Designing a minibinder against an anti-anti-sigma factor

The target is an anti-anti-sigma factor from Actinoplanes friuliensis, or possibly one domain of it. Its binding site is a largely hydrophobic helical surface bordered by polar and charged side chains.

Target sequence: MVRVTVSGDVDAGTAPMLDRALQQALDQGQDRLEIDLAGVTHFSCAGLVVLVQTAERCRGDFVVVRTAAAVRRLLRVLDPPPLPSASSEGVTAELRF

Starting minibinder, 94 residues: MSVKERVKKEMRALLALFVEAKFESAEEIEELISDFKEMPDQAGVLLRYRSGKEEREEIDKITKEELEEIVKEIVEEFKEVAKERRKKEEEENN

The predicted pose of the binder on its target:
């Protein structure tokens, strides 16, 4: 399992960096990628597109393990939305914007 | 109804859901409009993701140029929504 933790603003200027980090996490070949968005303070459609594209690229499970209010407001547009839960051990990465 | 018109209808519904989720201000609607205007393929990615199998097949039939046209037309409609919301905000602040 690989986990990516994100904090700060995710918008059109920062989403490309998030996309690269998630591509690098996928390239590790783990069967589960987790993203933690609890520290996100702003989240635009550009961030949502990155999440969707990562979910489509992921061969295993891609899970949003925590959200912030800014993220939850946009995730309602995706039906069905997120997810759950789980947990675990594994490799982690942290992104701050 | 043509494939292009059906996709446009679904794209309009998607943007309406974003406006509902971003409820709070005209400025947030204007940001959404600006994001989709600069990168219309992003709207297509989101629409395809939330659509069922048959709708995805229809989305896949339209060209990139047709998607850009659809998004441009819908963005213009939502500029009017943002103007109406901004007027409401100014009235409420008086």
């Amino acid at each position: 399992m690989v986990r990516v933790t994100v904090s700060g603003d995710v918008d059109a200027g920062t989403a490309p960096m998030l996309d690269r980090a998630l591509q690098q996490a996928l390239d590790q070949g783990q069967d589960r990628l987790e993203i933690d968005l609890a520290g996100v303070t702003h989240f635009s459609c550009a961030g949502l597109v990155v999440l969707v594209q990562t979910a489509e690229r992921c061969r295993g499970d891609f899970v949003v393990v925590r959200t912030a209010a800014a993220v939850r407001r946009l995730l309602r547009v995706l039906d069905p939305p997120p997810l759950p839960s789980a947990s675990s051990e594994g490799v982690t990465a942290e992104l701050r914007f | 109804m043509s494939v292009k018109e059906r996709v446009k209808k679904e794209m309009r519904a998607l943007l309406a859901l974003f406006v509902e989720a971003k409820f709070e201000s005209a400025e947030e609607i204007e940001e959404l409009i600006s994001d989709f205007k600069e990168m219309p393929d992003q709207a297509g990615v989101l629409l395809r993701y939330r659509s069922g199998k048959e709708e995805r097949e229809e989305i896949d039939k339209i060209t990139k140029e047709e998607l850009e046209e659809i998004v441009k037309e819908i963005v213009e409609e939502f500029k009017e929504v943002a103007k109406e919301r901004r007027k409401k905000e100014e009235e409420e602040n008086n």

On the target, C45, A46, L48, V49, V52, L74, V77 and L78 form the hydrophobic surface. Around it lie Q53, E56 and R73 on helices and D11, H42 and S44 on loops. The binder starts by presenting F18 from helix 1; E28, E31, L32 and F36 from helix 2; and Q42, V45, L46, Y49 and R50 from helix 3.

All structures and binding outcomes here are computed rather than measured. Every change is to the binder, and each design is made from and compared with the working design, the best one so far.

The design containing R6K and Q42L is predicted to bind more loosely than the starting sequence. Binder position 6 has no steady target contact with either side chain. On helix 3, leucine lies against target A46 and V49 just as glutamine does, and elsewhere binder K22 gains contact with target R73. The contacts do not explain the loss, and neither change can be blamed alone.

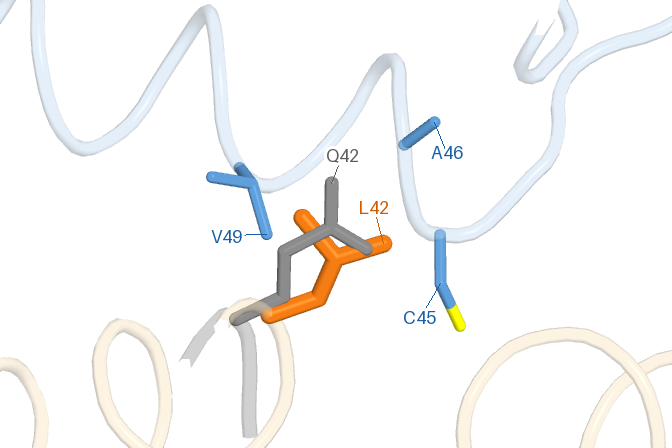
Q42L beside target C45, A46 and V49, with the old side chain in gray, the new one in orange and target residues in blue. Throughout, dashed lines are the polar contacts of just the one model drawn; only those that persist from model to model count as bonds in the text.

Predicted affinity after E28D is about unchanged. On helix 2, E28 forms a salt bridge with target R73, whereas aspartate, one methylene shorter, loses it and only grazes target H42. This suggests that the bridge contributes little in this setting. The change is not kept.

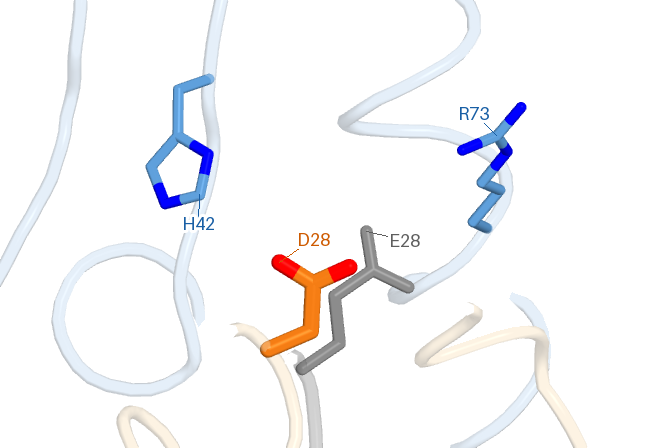
E28D with target H42 and R73.

With Q42L and V45I, the modelled interface is worse than that of the working design. Binder L42 again keeps the contacts with target A46 and V49, while I45 holds on to target V49 and trades V52 for Q53. Two weaker designs now share Q42L, which casts suspicion on the leucine without isolating it.

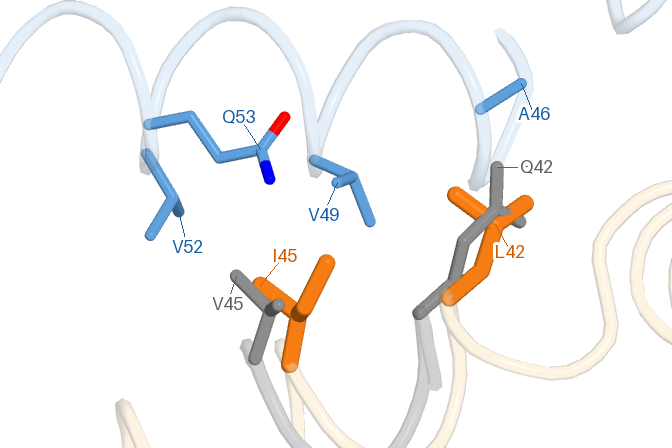
V45I and Q42L with target A46, V49, V52 and Q53.

The variant with M39D and Q42D is expected to bind about as tightly as the working design, which stays in place. Binder position 39 lies in a loop and makes no steady contact before or after. D42 keeps target V49 but loses A46, so a short acidic side chain seems tolerable here, at least in this pairing.

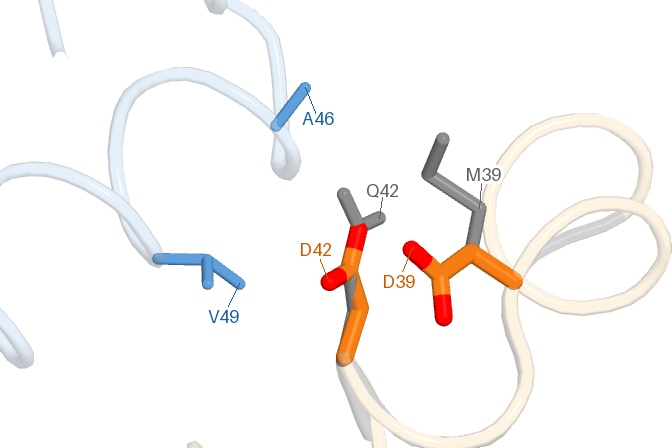
Q42D and M39D with target A46 and V49.

The sequence containing D35E, V45I and G52T is predicted to bind more tightly. On helix 2, D35 only brushes target S44 and C45, but the longer glutamate hydrogen-bonds to S44 and to the backbone of C45. Binder I45 again exchanges target V52 for Q53, and binder loop position 52 remains without steady contact. The extra reach at position 35 is a plausible cause, although the changes are not separated. All three enter the working design.

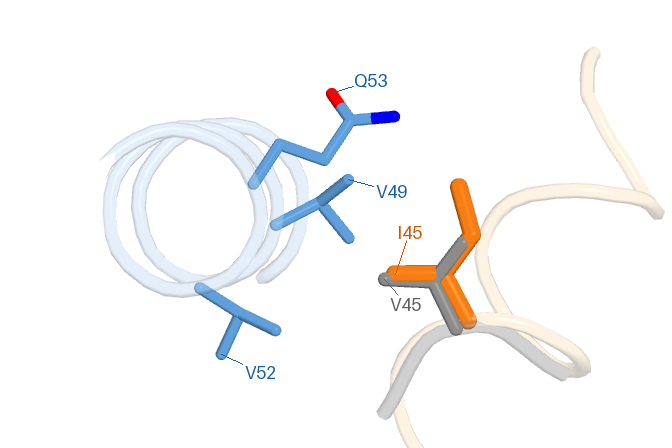
V45I with target V49, V52 and Q53.

Computed affinity after K9V turns out higher. Neither lysine nor valine at this helix 1 position makes steady contact with the target, so the contacts offer no explanation. An indirect effect on the binder's own helices is possible. The change is carried forward.

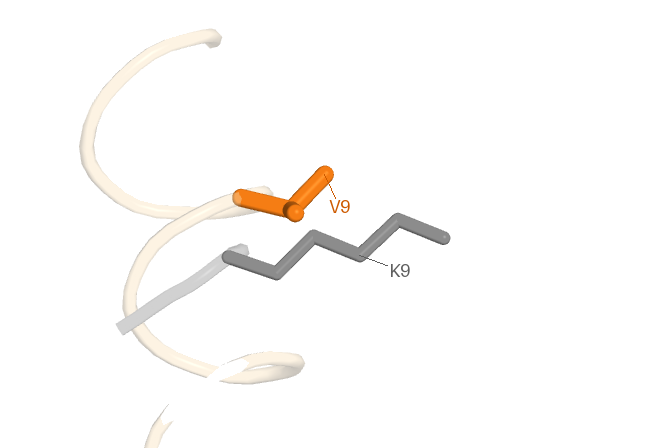
K9V, with no target residue close enough to be drawn.

The predicted interface for G44L is worse than that of the working design. This helix 3 position has no steady target contact in either form. A close approach between two acids, binder E31 and target D11, disappears, which should help if anything. The cost may lie in fitting a bulky side chain into the binder where there was none.

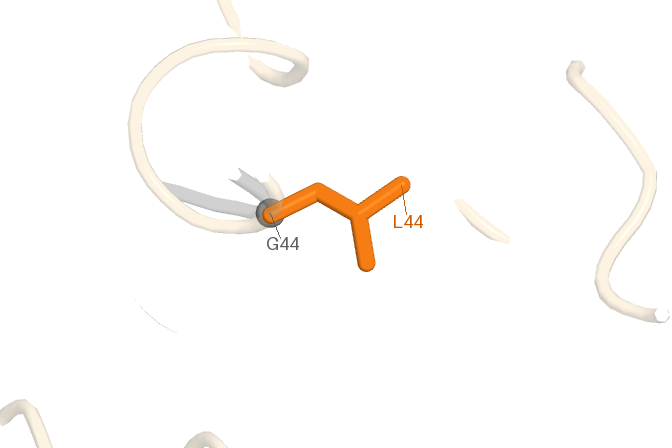
G44L, with no target residue near enough to appear.

The L46V variant is expected to bind less tightly. From helix 3, L46 rests against target L48 and V49. Valine reaches only L48, and binder L32 also loses its packing against target C45. This hydrophobic patch appears to need the length of leucine.

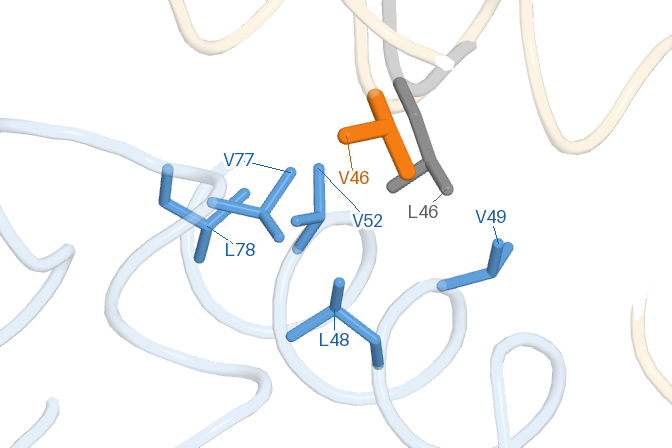
L46V with target L48, V49, V52, V77 and L78.

The sequence containing E35D, M39D and Q42F is predicted to bind far more loosely. It cannot be placed reliably on the target, so there are no new contacts to read. The changes shorten the side chain that hydrogen-bonds to target S44 and C45, add a charge to a binder loop and put a ring where glutamine meets target V49. Their separate costs are unknown.

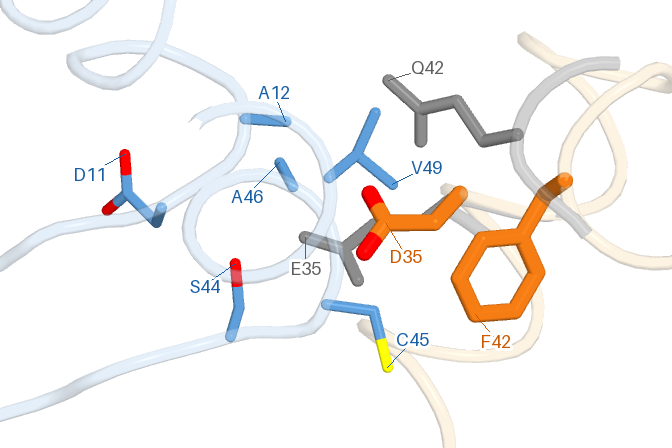
E35D and Q42F, laid onto the earlier design's pose, with target D11, A12, S44, C45, A46 and V49.

Predicted affinity after A21S and I45R is much lower. On helix 1, A21 lightly touches target R73 and V77, and serine adds backbone hydrogen bonding with R73. On helix 3, however, arginine only skims target V49 and Q53, against which isoleucine sits closely. Replacing a compact hydrophobic group with a long charged one may outweigh the new bonds, though the serine could also contribute to the loss.

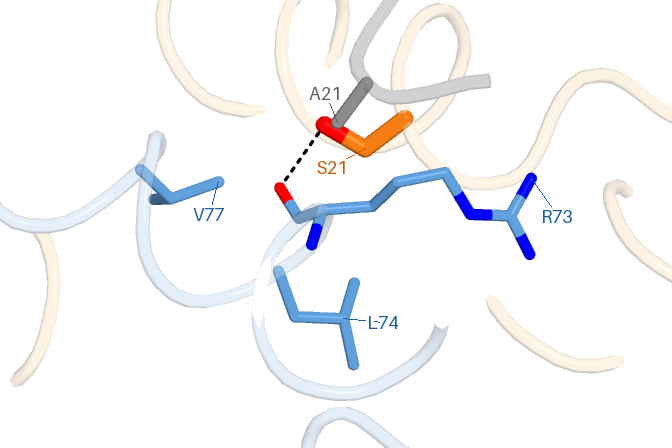
A21S with target R73, L74 and V77.

For L32E, the modelled interface is far worse than that of the working design. Leucine on helix 2 packs against target C45, whereas glutamate hydrogen-bonds to its backbone. Meanwhile binder E35 loses its own bond to that backbone, and binder E31 loses its bond to target H42. Another acid among these neighbours probably disturbs their arrangement while removing a hydrophobic contact.

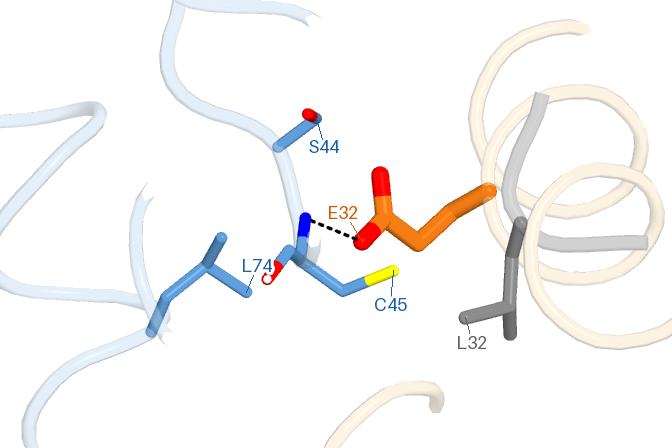
L32E with target S44, C45 and L74.

The A21V variant is predicted to bind less tightly. Valine adds a glancing contact with target R76 to those that alanine makes with R73 and V77. Elsewhere, binder L32 loses its packing against target C45, and binder E35 rests against C45 instead of bonding to its backbone. The branched side chain may nudge the binder out of position.

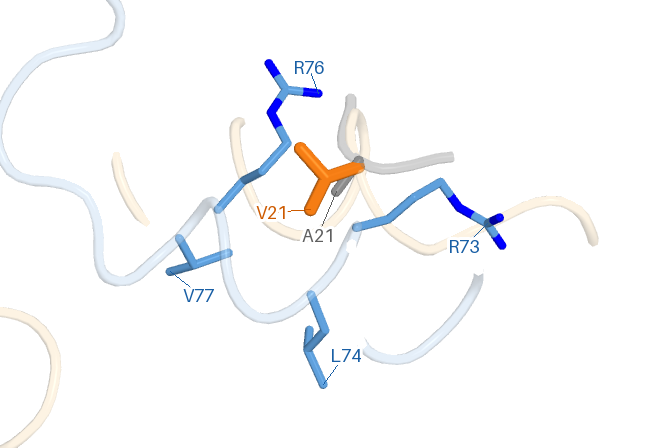
A21V, with the old binder laid onto the new pose, beside target R73, L74, R76 and V77.

The sequence containing E35F is predicted to bind far more tightly. Glutamate's hydrogen bonds to target S44 and C45 give way to a ring that covers target C45, A46 and V49. Binder L46 now packs against C45 as well, while binder L32 and F36 cease to, and binder E31 no longer sits close to target D11. Burying this nonpolar patch appears to be worth much more than bonding to its edge. F35 joins the working design.

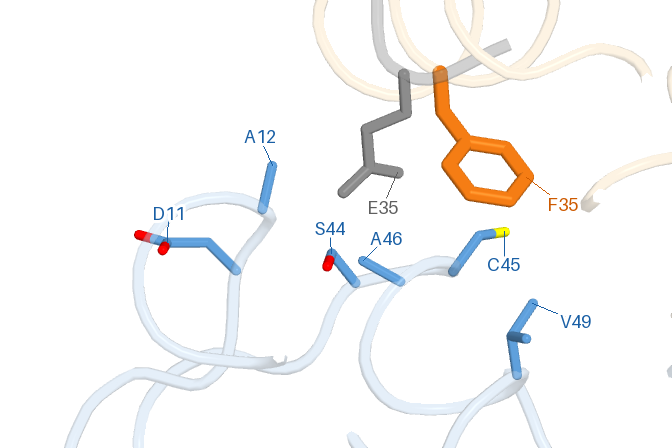
E35F with target D11, A12, S44, C45, A46 and V49.

Computed affinity after L32S is lower. Leucine now only grazes target C45, as does serine, but the surrounding contacts shift. Binder K22, L46 and R50 lose packing against target L74, C45 and L78 respectively, while binder F36 gains target C45 and binder Y49 gains target E56. Together with L32E, this suggests that leucine supports the interface in a way these polar replacements cannot.

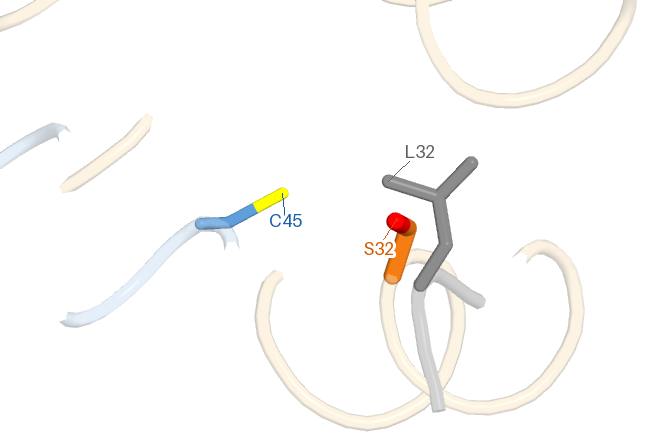
L32S with target C45.

With K22L and E28D, the predicted interface is better than that of the working design. On helix 1, K22 hydrogen-bonds to the backbone of target F43 and lies against L74. Leucine gives up the bond but packs against both R73 and L74, and binder D28 forms a salt bridge with R73, which E28 was by now scarcely touching. Since E28D alone made little difference earlier, removing a positive charge near target R73 may be what helps, or the two changes may cooperate. Both are kept.

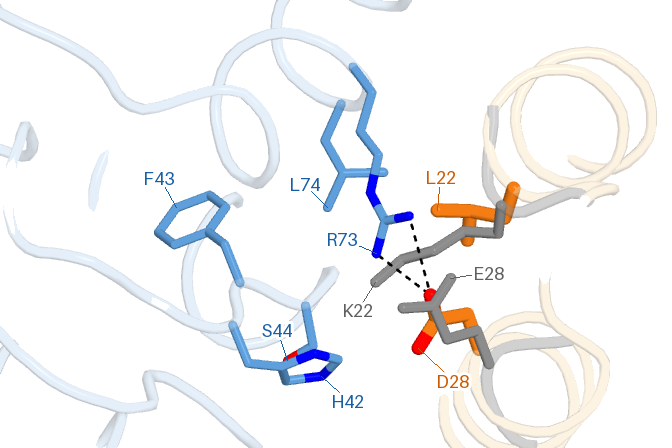
K22L and E28D with target H42, F43, S44, R73 and L74.

The variant with Q42K and L46V is expected to bind far less tightly. Lysine preserves glutamine's contact with target V49. Where binder L46 fits against target C45, L48 and V49, however, valine makes only faint contact with L48, V49, V77 and L78. Binder L22 and I45 also lose packing, though L32 regains some. The result agrees with the earlier loss from L46V alone, and the lysine may add to it.

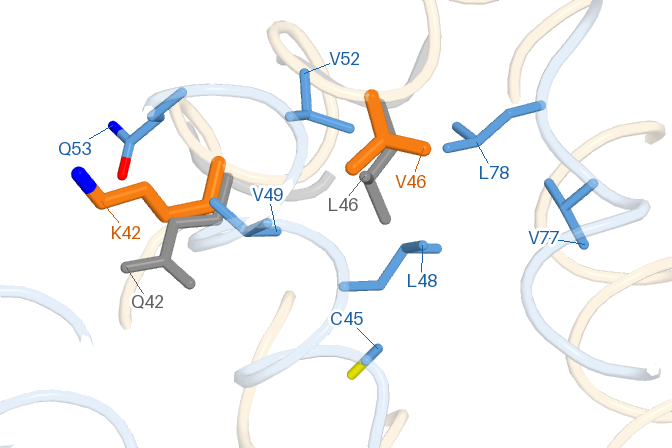
L46V and Q42K with target C45, L48, V49, V52, Q53, V77 and L78.

The sequence containing F18Y is predicted to bind far more loosely. F18 projects from helix 1 into a hydrophobic cluster of target C45, L48, L74 and V77, and with tyrosine no dependable bound arrangement emerges. The only addition is a hydroxyl group, which probably finds too little room or no hydrogen-bonding partner there.

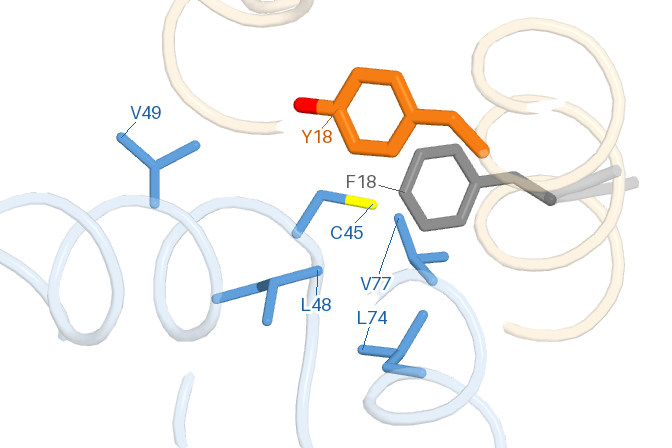
F18Y with target C45, L48, V49, L74 and V77.

Predicted affinity after L17Q, A21Q and Y49N turns out lower. Binder position 17 still brushes target V77, while Q21 loses alanine's light contacts. N49 retains tyrosine's contacts with target V52 and L78 and adds a hydrogen bond to the backbone of target D79. Among other shifts, binder D28 loses its salt bridge to target R73. The new bond apparently fails to compensate, but no single change can be held responsible.

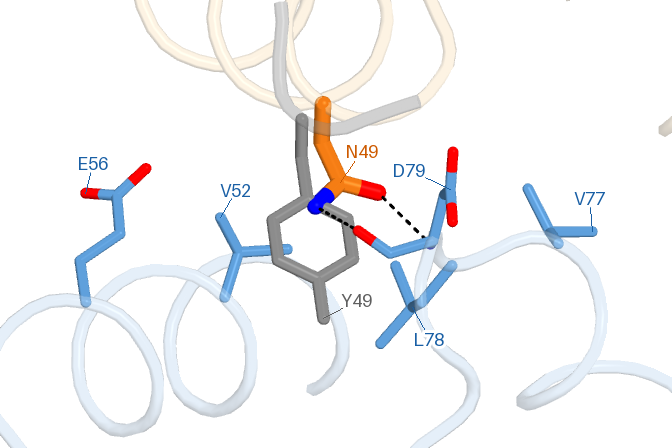
Y49N with target V52, E56, V77, L78 and D79.

The modelled interface for A21E is far worse than that of the working design. Although alanine lies near target R73 and V77, glutamate forms no salt bridge with the arginine, nor any steady target contact. Binder L22 loses its packing against target L74, which binder F23 takes up. As with A21V, a larger side chain seems to disturb how helix 1 sits.

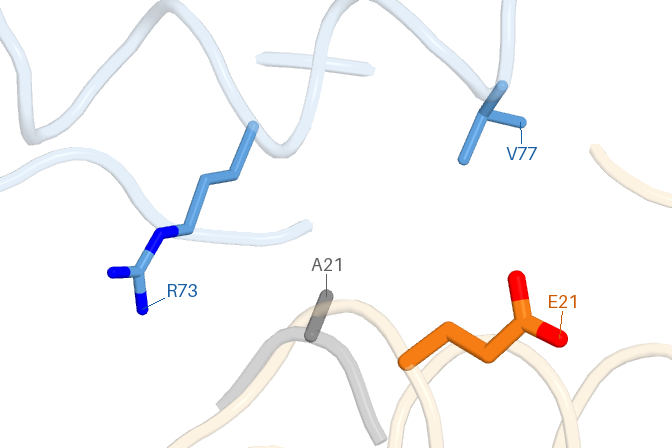
A21E with target R73 and V77.

The best design overall carries K9V, K22L, E28D, D35F, V45I and G52T relative to the start. Its interface is modelled with confidence, and it is predicted to bind far better than the starting sequence.

Final sequence: MSVKERVKVEMRALLALFVEALFESAEDIEELISFFKEMPDQAGILLRYRSTKEEREEIDKITKEELEEIVKEIVEEFKEVAKERRKKEEEENN

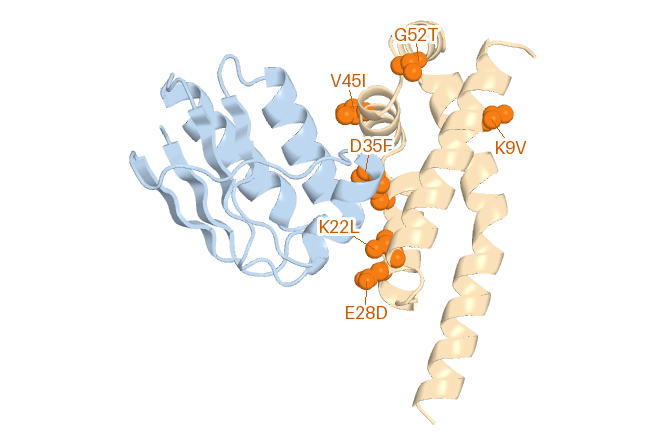
The whole final complex, with the target in pale blue, the binder in pale orange and side chains that differ from the start as orange spheres.

The predictions favor a binder that covers the target's hydrophobic surface with closely fitting nonpolar side chains. Binder F18 sits among target C45, L48, L74 and V77; binder F35 covers C45, A46 and V49; and binder L46 reaches C45, L48 and V49. Phenylalanine is preferred to tyrosine at position 18 and to glutamate at 35, and leucine is preferred to valine at 46. Binder I45 and Y49 extend the packing toward target Q53, V52 and L78, although their individual worth is not isolated.

At the rim, the favored design sets binder L22 against target R73 and L74 and pairs binder D28 with R73. Binder E31 hydrogen-bonds to target H42, and binder R50 to the backbone of target V77. The predictions also favor a small alanine at binder position 21, leucine at 32 and valine at 9, despite their slight or absent contacts. They argue against enlarging position 21, making 32 polar, shortening 46 or adding a hydroxyl at 18. Less certainly, because these come only in combinations, they disfavor arginine at 45 and leucine, phenylalanine or lysine at 42.